# Fitting a minibinder to an aldehyde ferredoxin oxidoreductase domain

The target is a bacterial protein annotated as containing an aldehyde ferredoxin oxidoreductase C-terminal domain, and the sequence used here may be just one domain of it.

Target sequence: MQHVWNGYHFLGGPTIAWAMECWEEGKLTMEDTGGIELKYGNAEAMVKITEMIAKREGFGEILAEGSKKAAEIIGRGTEEYLIP

The binding site combines helical surfaces, including Trp5, Ala17 to Glu21 and Ala43 to Lys55, with loop residues such as Tyr8, Gly13, Tyr40 and Gly41. The binder was a 65-residue protein with three helices.

Starting binder: SLPREAFLIVMNSPEERRLRAEAMRRVAEAVARGEDSDEAKLKAAKLLYRKLGDLIEKKIEEMAA

Computed backbone of the complex, before any changes:
Amino acid sequence: MQHVWNGYHFLGGPTIAWAMECWEEGKLTMEDTGGIELKYGNAEAMVKITEMIAKREGFGEILAEGSKKAAEIIGRGTEEYLIP
Amino acid sequence: SLPREAFLIVMNSPEERRLRAEAMRRVAEAVARGEDSDEAKLKAAKLLYRKLGDLIEKKIEEMAA
Repeated sequence: MQHVWNGYHFLGGPTIAWAMECWEEGKLTMEDTGGIELKYGNAEAMVKITEMIAKREGFGEILAEGSKKAAEIIGRGTEEYLIP
Repeated sequence: SLPREAFLIVMNSPEERRLRAEAMRRVAEAVARGEDSDEAKLKAAKLLYRKLGDLIEKKIEEMAA
């Protein structure tokens, strides 16, 4: 389950984009992300989240299985931002 | 939104594809040298996303001008 490379084909696509959209729409909190502002264009956040996904740390553990699984865990309407 | 559009433009660009291919080459070369595969992948991923993030920030500024 080496999500780093699967995420590379979708890093700007499904998973990170989904998380940033959820953040921009107010569906995620600092508690959810561990203090990361997931604004589109936040380069530091992209690097940090990538590291957390690879190490399965904190929010990265939730994201490591992809956006569909992450939305199922989080709920709170985050499913609305999934790409079909 | 302008930031979301900039993100999508960069992530669907030829430059993203070139940077991703470079990252994959870096992993292959590191593994060929005997480095740990997971460590090589993480290093390459962090460099890739640093470059992409910088491009997205620049694109946002360009589109906002």

All structures and binding effects here were computed, and none was measured. In each trial, a script made one or more mutations in the best design so far.

## The helical faces around target Tyr40 and Val47

Trial 1 combined M24F, L42N, L48E and E57L. Binder Met24 had rested on target Trp5 and Leu42 on target Glu51, while Leu48 had no stable partner. Binder Glu57 had lain against target Gly41 and hydrogen-bonded to the Ala43 backbone. The variant's predicted engagement with the target faded. It had no reliable placement, so the starting design stayed. Losing that hydrogen bond or making two leucines polar could have contributed.

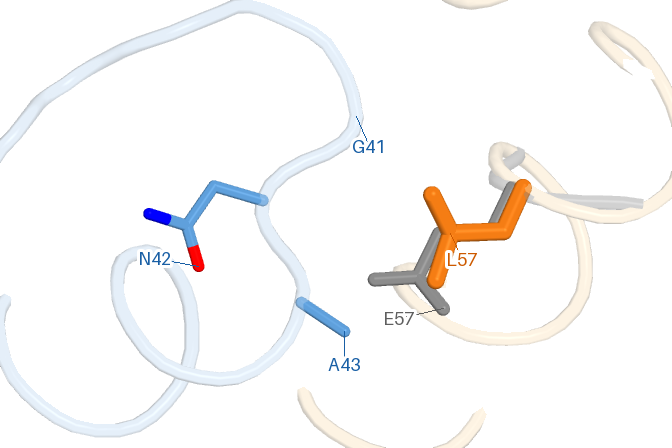
E57L overlaid on the earlier pose near target Gly41, Asn42 and Ala43, with the old side chain gray, the new one orange and target residues blue. Dashes in these pictures mark polar contacts in a single prediction; the text counts only contacts that most of the models share.

Trial 2 made F7V, R18E, K41L and R50K. Binder Phe7 had covered target Ala17, Met20, Tyr40 and Met46. Binder Lys41 had touched target Trp5, Arg50 had touched target Val47, and Arg18 had no regular contact. In the model, these mutations left the binder far worse at binding, and they were dropped. The pose was uncertain. Valine may have been too short for the hydrophobic patch, although nothing isolated its effect.

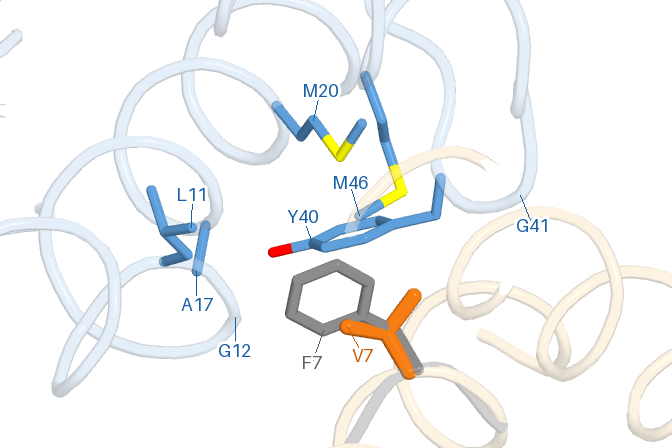
F7V overlaid on the earlier pose, near target Ala17, Met20, Tyr40 and Met46.

Trial 3 paired F7L with D54N, replacing the same binder phenylalanine and an aspartate that grazed target Ala43. The variant was expected to bind more weakly than the starting design and was set aside. With no dependable pose, either the lost ring or the lost charge could have been responsible.

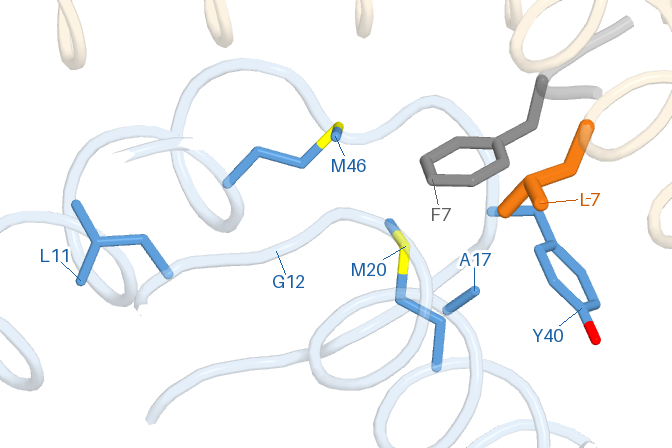
F7L near target Ala17, Met20, Tyr40 and Met46.

Trial 4 brought R4L, A23V, D38E and I56M. Binder Arg4 had formed a salt bridge with target Glu21 and leaned on Tyr40, and binder Ile56 had sat against target Gly41 and Met46. Binder Ala23 and Asp38 had only brushed target Trp5 and Gln2, respectively. The set was predicted to reduce affinity sharply and was rejected. No clear complex emerged. Leucine cannot form a salt bridge, which offered one plausible explanation.

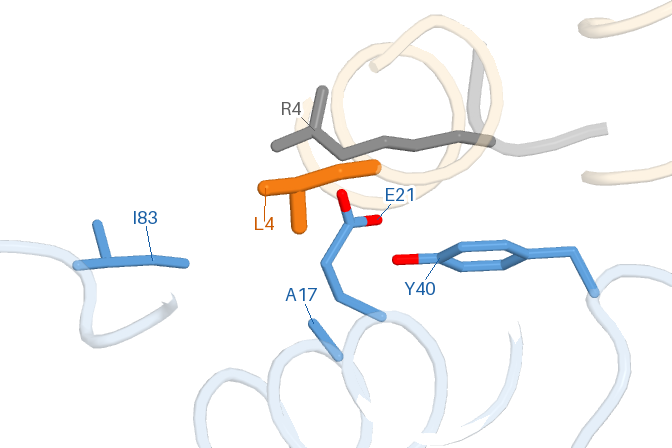
R4L near target Ala17, Glu21 and Tyr40.

Trial 5 tested R50H alone, where the binder's arginine had lain across target Val47. The computed verdict was a loss, with an unresolved pose, so Arg50 stayed. Arginine's long hydrocarbon stem can cover a nonpolar neighbour, and a short, rigid histidine may not have matched that fit.

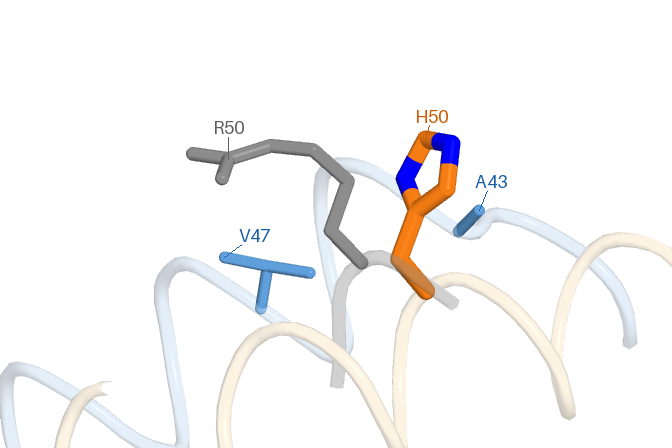
R50H near target Ala43 and Val47.

Trial 6 combined F7M, A28D, K41V and E57F. Binder Phe7 had occupied the patch around target Met20, and Ala28 had no lasting contact. Binder Lys41 had met target Trp5, while Glu57 had met target Gly41 and the Ala43 backbone. The predicted binding was superior to that of the starting design, and all four mutations were carried forward.

The binder shifted on the target. Its Met7 touched target Ala17 and Tyr40, its Val41 reached both Trp5 and Tyr8, and its Phe57 lay on Gly41 without the old hydrogen bond. Binder Asp28 still had no steady partner. Elsewhere, binder Tyr49 gained a hydrogen bond to the target's Gly13 backbone, and binder Ile60 met target Tyr40. The benefit may have come from this overall reseating, and no single mutation could be credited.

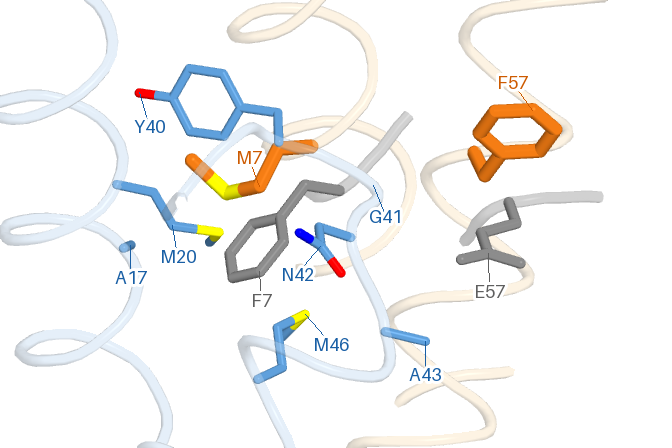
F7M and E57F near target Ala17, Met20, Tyr40, Gly41 and Ala43.

## The binder's outer surface and the edge by target Gly41

Trial 7 made R18E alone, at a binder position with no regular target contact. Predicted engagement intensified, and this became the best design so far. Glu18 made no steady contact either, and binder Leu42 lost its packing against target Glu51, so the contacts did not explain the gain. The same mutation had been part of the losing set in trial 2, a reminder that a group's result says little about each member.

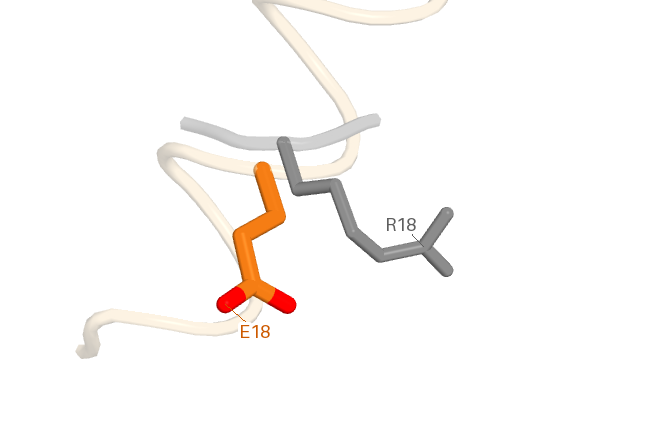
R18E, with no target residue close enough to be drawn.

Trial 8 introduced D54W where the binder's aspartate had skimmed target Ala43. The model suggested much poorer binding, and Asp54 was retained. The variant could not be placed with confidence. A bulky indole may have crowded this edge, or the aspartate itself may have mattered, since its replacement by the similarly sized asparagine had also accompanied a loss.

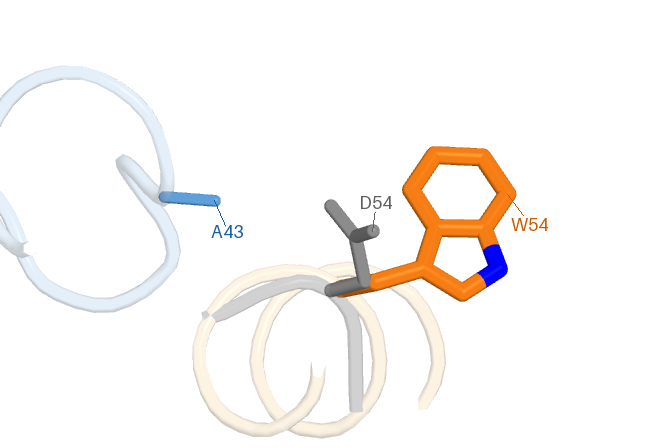
D54W overlaid on the earlier pose beside target Ala43.

Trial 9 tried F57V, replacing the binder ring that rested on target Gly41. Far weaker binding was expected than for the best design so far, so Phe57 stayed. No trustworthy pose was found. Glycine leaves the backbone exposed, and a flat ring or the original long glutamate could reach it. Valine probably fell short, and its branching is also less comfortable in a helix.

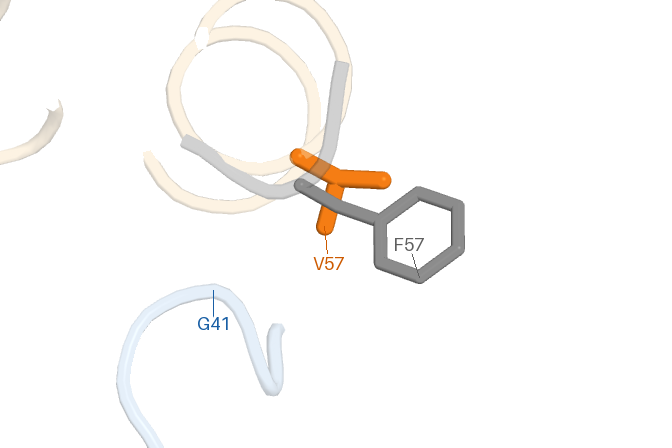
F57V beside target Gly41.

## Around target Trp5 and Tyr8

Trial 10 paired V27A with E39R. Binder Val27 had packed against target Trp5, while Glu39 had no consistent partner. The pair was computed to enhance affinity greatly, and both mutations were kept. Neither new side chain held a steady contact, but binder Met7 now reached target Met20, and binder Met11 settled against target Gly13. Trimming the valine may have let the helices sit differently, although the charge reversal could also have been responsible.

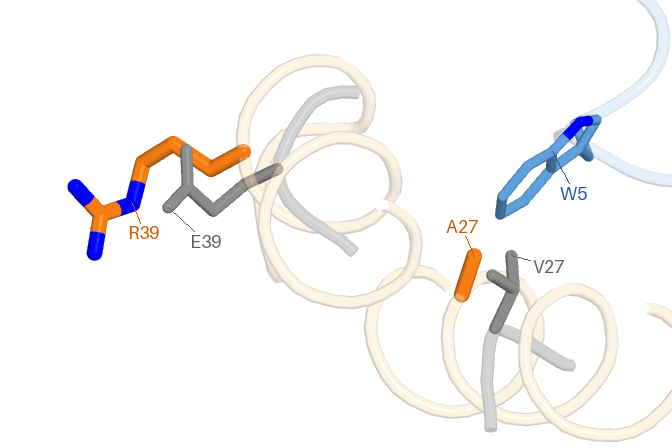
V27A and E39R, with target Trp5.

Trial 11 made L42W, A44V, A45G and L48D. In the best design so far, binder Leu42 lay against target Glu51 and Ala54. Binder Ala45 and Leu48 packed on target Trp5, which Ala44 just brushed. The predicted verdict was a heavy loss, and the set was discarded. The pose was unreliable. Glycine and aspartate would remove nonpolar cover from the tryptophan and could weaken the helix, while the two larger replacements might not have fitted.

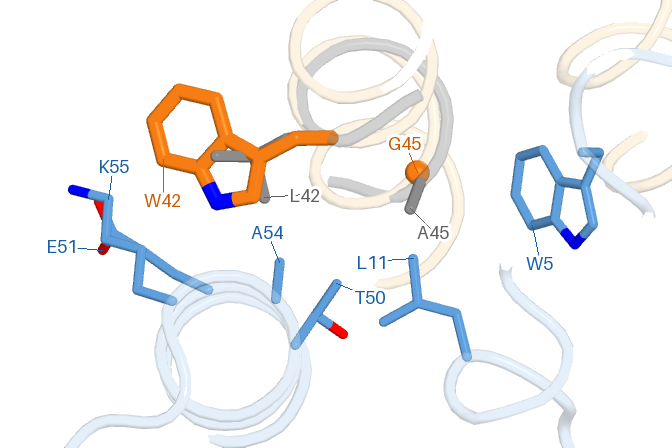
L42W and A45G overlaid on the earlier pose, near target Trp5, Glu51 and Ala54.

Trial 12 combined M7R, D38E, K46N and L48N. Binder Met7 had touched target Ala17, Met20 and Tyr40, and Leu48 had touched target Trp5. Binder Asp38 had packed against target Tyr8 and hydrogen-bonded to it, while Lys46 had covered target Val47 and formed a salt bridge with Glu51. In predicted binding, the variant was far inferior to the best design so far, which stood. It had no convincing pose, perhaps because polar groups entered two hydrophobic spots just as a salt bridge disappeared.

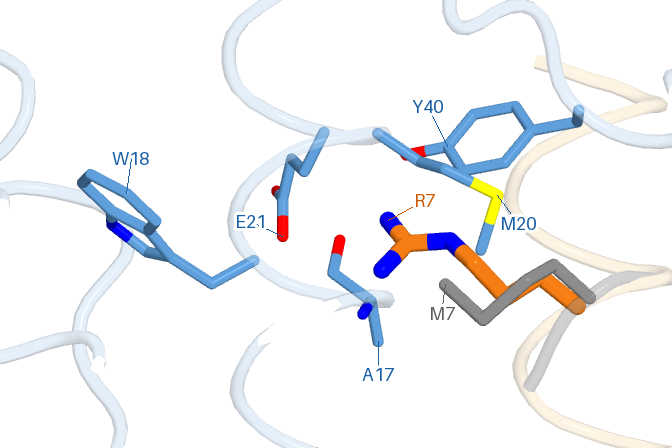
M7R overlaid on the earlier pose, near target Ala17, Met20, Glu21 and Tyr40.

Trial 13 brought P3F, D38K, L48F and G53N. Binder Pro3, Asp38 and Leu48 had met target Tyr40, Tyr8 and Trp5, respectively. Binder Gly53 had lightly touched target Gly41, Ala43 and Met46. Modelled engagement fell steeply, and none of the mutations was kept. The placement was uncertain. Every replacement was larger than the original, so crowding was plausible, as was disruption of the hydrogen bonds to target Tyr8.

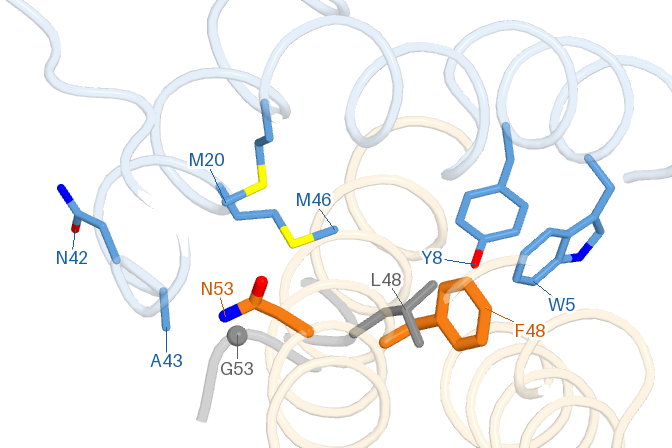
G53N and L48F near target Trp5, Tyr8, Ala43 and Met46.

## The target's Gly13 loop and the helices facing it

Trial 14 tested R20Q alone. Binder Arg20 had made only glancing contact with target Trp5, Leu11, Gly12 and Gly13. In the model, the mutation left the binder much worse at binding, so the arginine remained. Gln20 did pack against target Trp5 and His9, and it hydrogen-bonded to His9, but these added contacts did not account for the result. Arginine's charge or its reach along the loop may have been worth more.

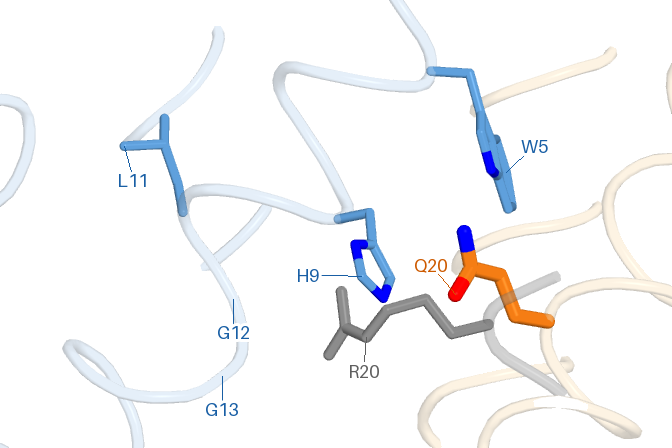
R20Q near target Trp5, His9, Leu11, Gly12 and Gly13.

Trial 15 made L47K, at a binder leucine with no stable target contact. The variant was expected to bind far more weakly and was dropped. It gave no reliable pose, and no lost target contact explained why. The leucine may have supported the binder's own fold.

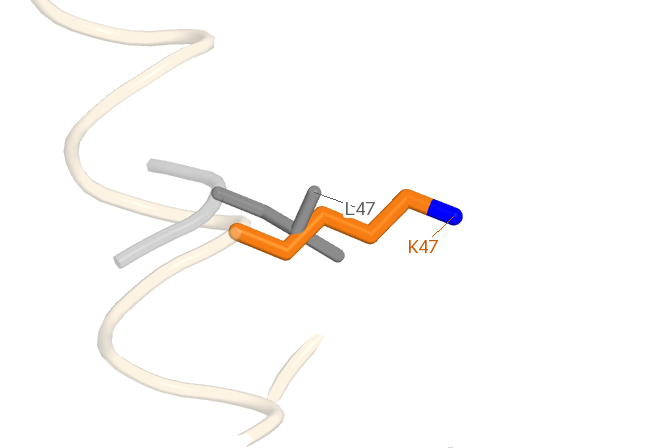
L47K, with no target residue near enough to appear.

Trial 16 combined M7L, D38L, Y49P and D54E. Binder Met7 had occupied the patch by target Met20, Asp38 had bonded to target Tyr8, and Asp54 had grazed target Ala43. Binder Tyr49 had hydrogen-bonded to the backbone of target Leu11 and Gly13 while packing against Gly13, Ile16, Met46 and Thr50. The set was predicted to reduce affinity greatly and was rejected. With no clear pose, proline was a natural but unproven suspect, since it would remove the tyrosine's interactions and tend to break the helix.

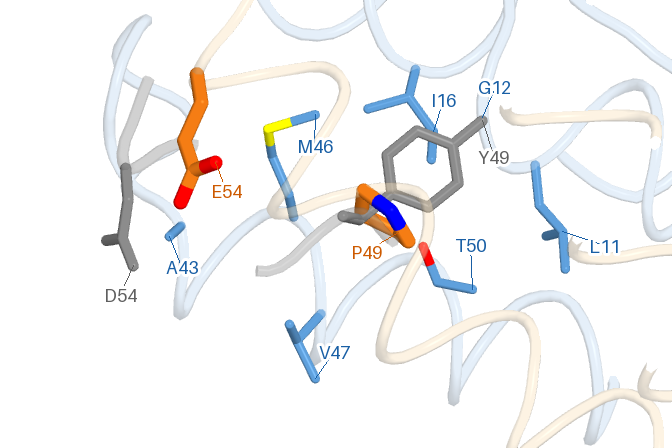
Y49P and D54E near target Leu11, Ile16, Ala43, Met46 and Thr50.

Trial 17 paired A21E with L47K, at two binder positions without steady target contacts. The computed verdict was a large loss, and neither was adopted. The pose was again uncertain. Because L47K alone had already given a large loss, the trial said little about A21E.

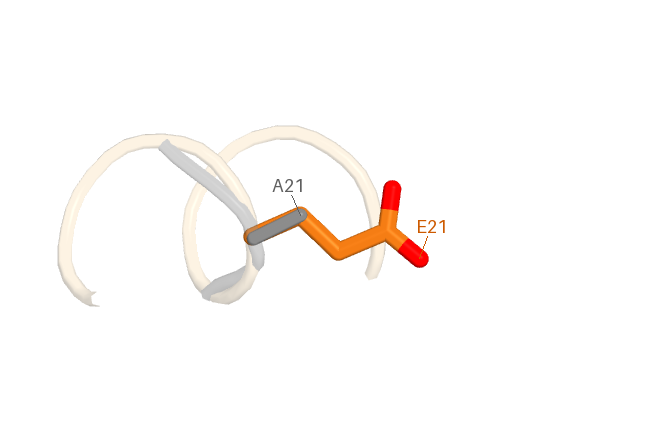
A21E overlaid on the earlier pose, with no target residue within drawing range.

## The whole interface

The best design overall came from trial 10 and carried F7M, R18E, V27A, A28D, E39R, K41V and E57F. It was predicted to bind far better than the starting design, with a confidently modelled interface.

Final binder: SLPREAMLIVMNSPEERELRAEAMRRADEAVARGEDSDRAVLKAAKLLYRKLGDLIFKKIEEMAA

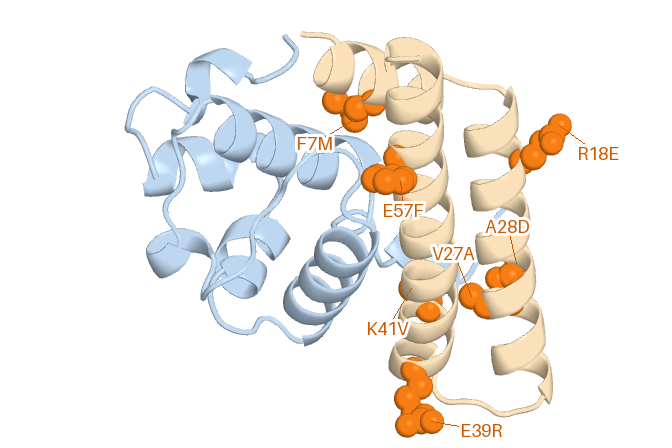
The final complex, with the target pale blue, the binder pale orange and side chains that differ from the start shown as orange spheres.

The predictions favored nonpolar cover on two aromatic regions of the target. Target Trp5 was surrounded by binder Ala23, Met24, Val41, Ala45 and Leu48. Target Tyr40 was met by binder Pro3, Arg4, Met7, Ile56 and Ile60, with Phe57 on neighbouring Gly41. Between these regions, binder Tyr49 supplied both a ring for packing and hydrogen bonds to the target's loop backbone.

Polar partners completed the favored design. Binder Arg4 and Lys46 paired with target Glu21 and Glu51, binder Ser37 and Asp38 hydrogen-bonded to target Tyr8, and binder Asp28 ended up bonded to target His3 and the Val4 backbone. Most of these contacts were never tested singly.

The clearest preferences in the predictions were for arginine at binder positions 20 and 50, glutamate at 18, leucine at 47, and phenylalanine over valine at 57. They argued against tryptophan at 54 and, less directly, against polar residues in the hydrophobic patches or proline and glycine substitutions in the third helix.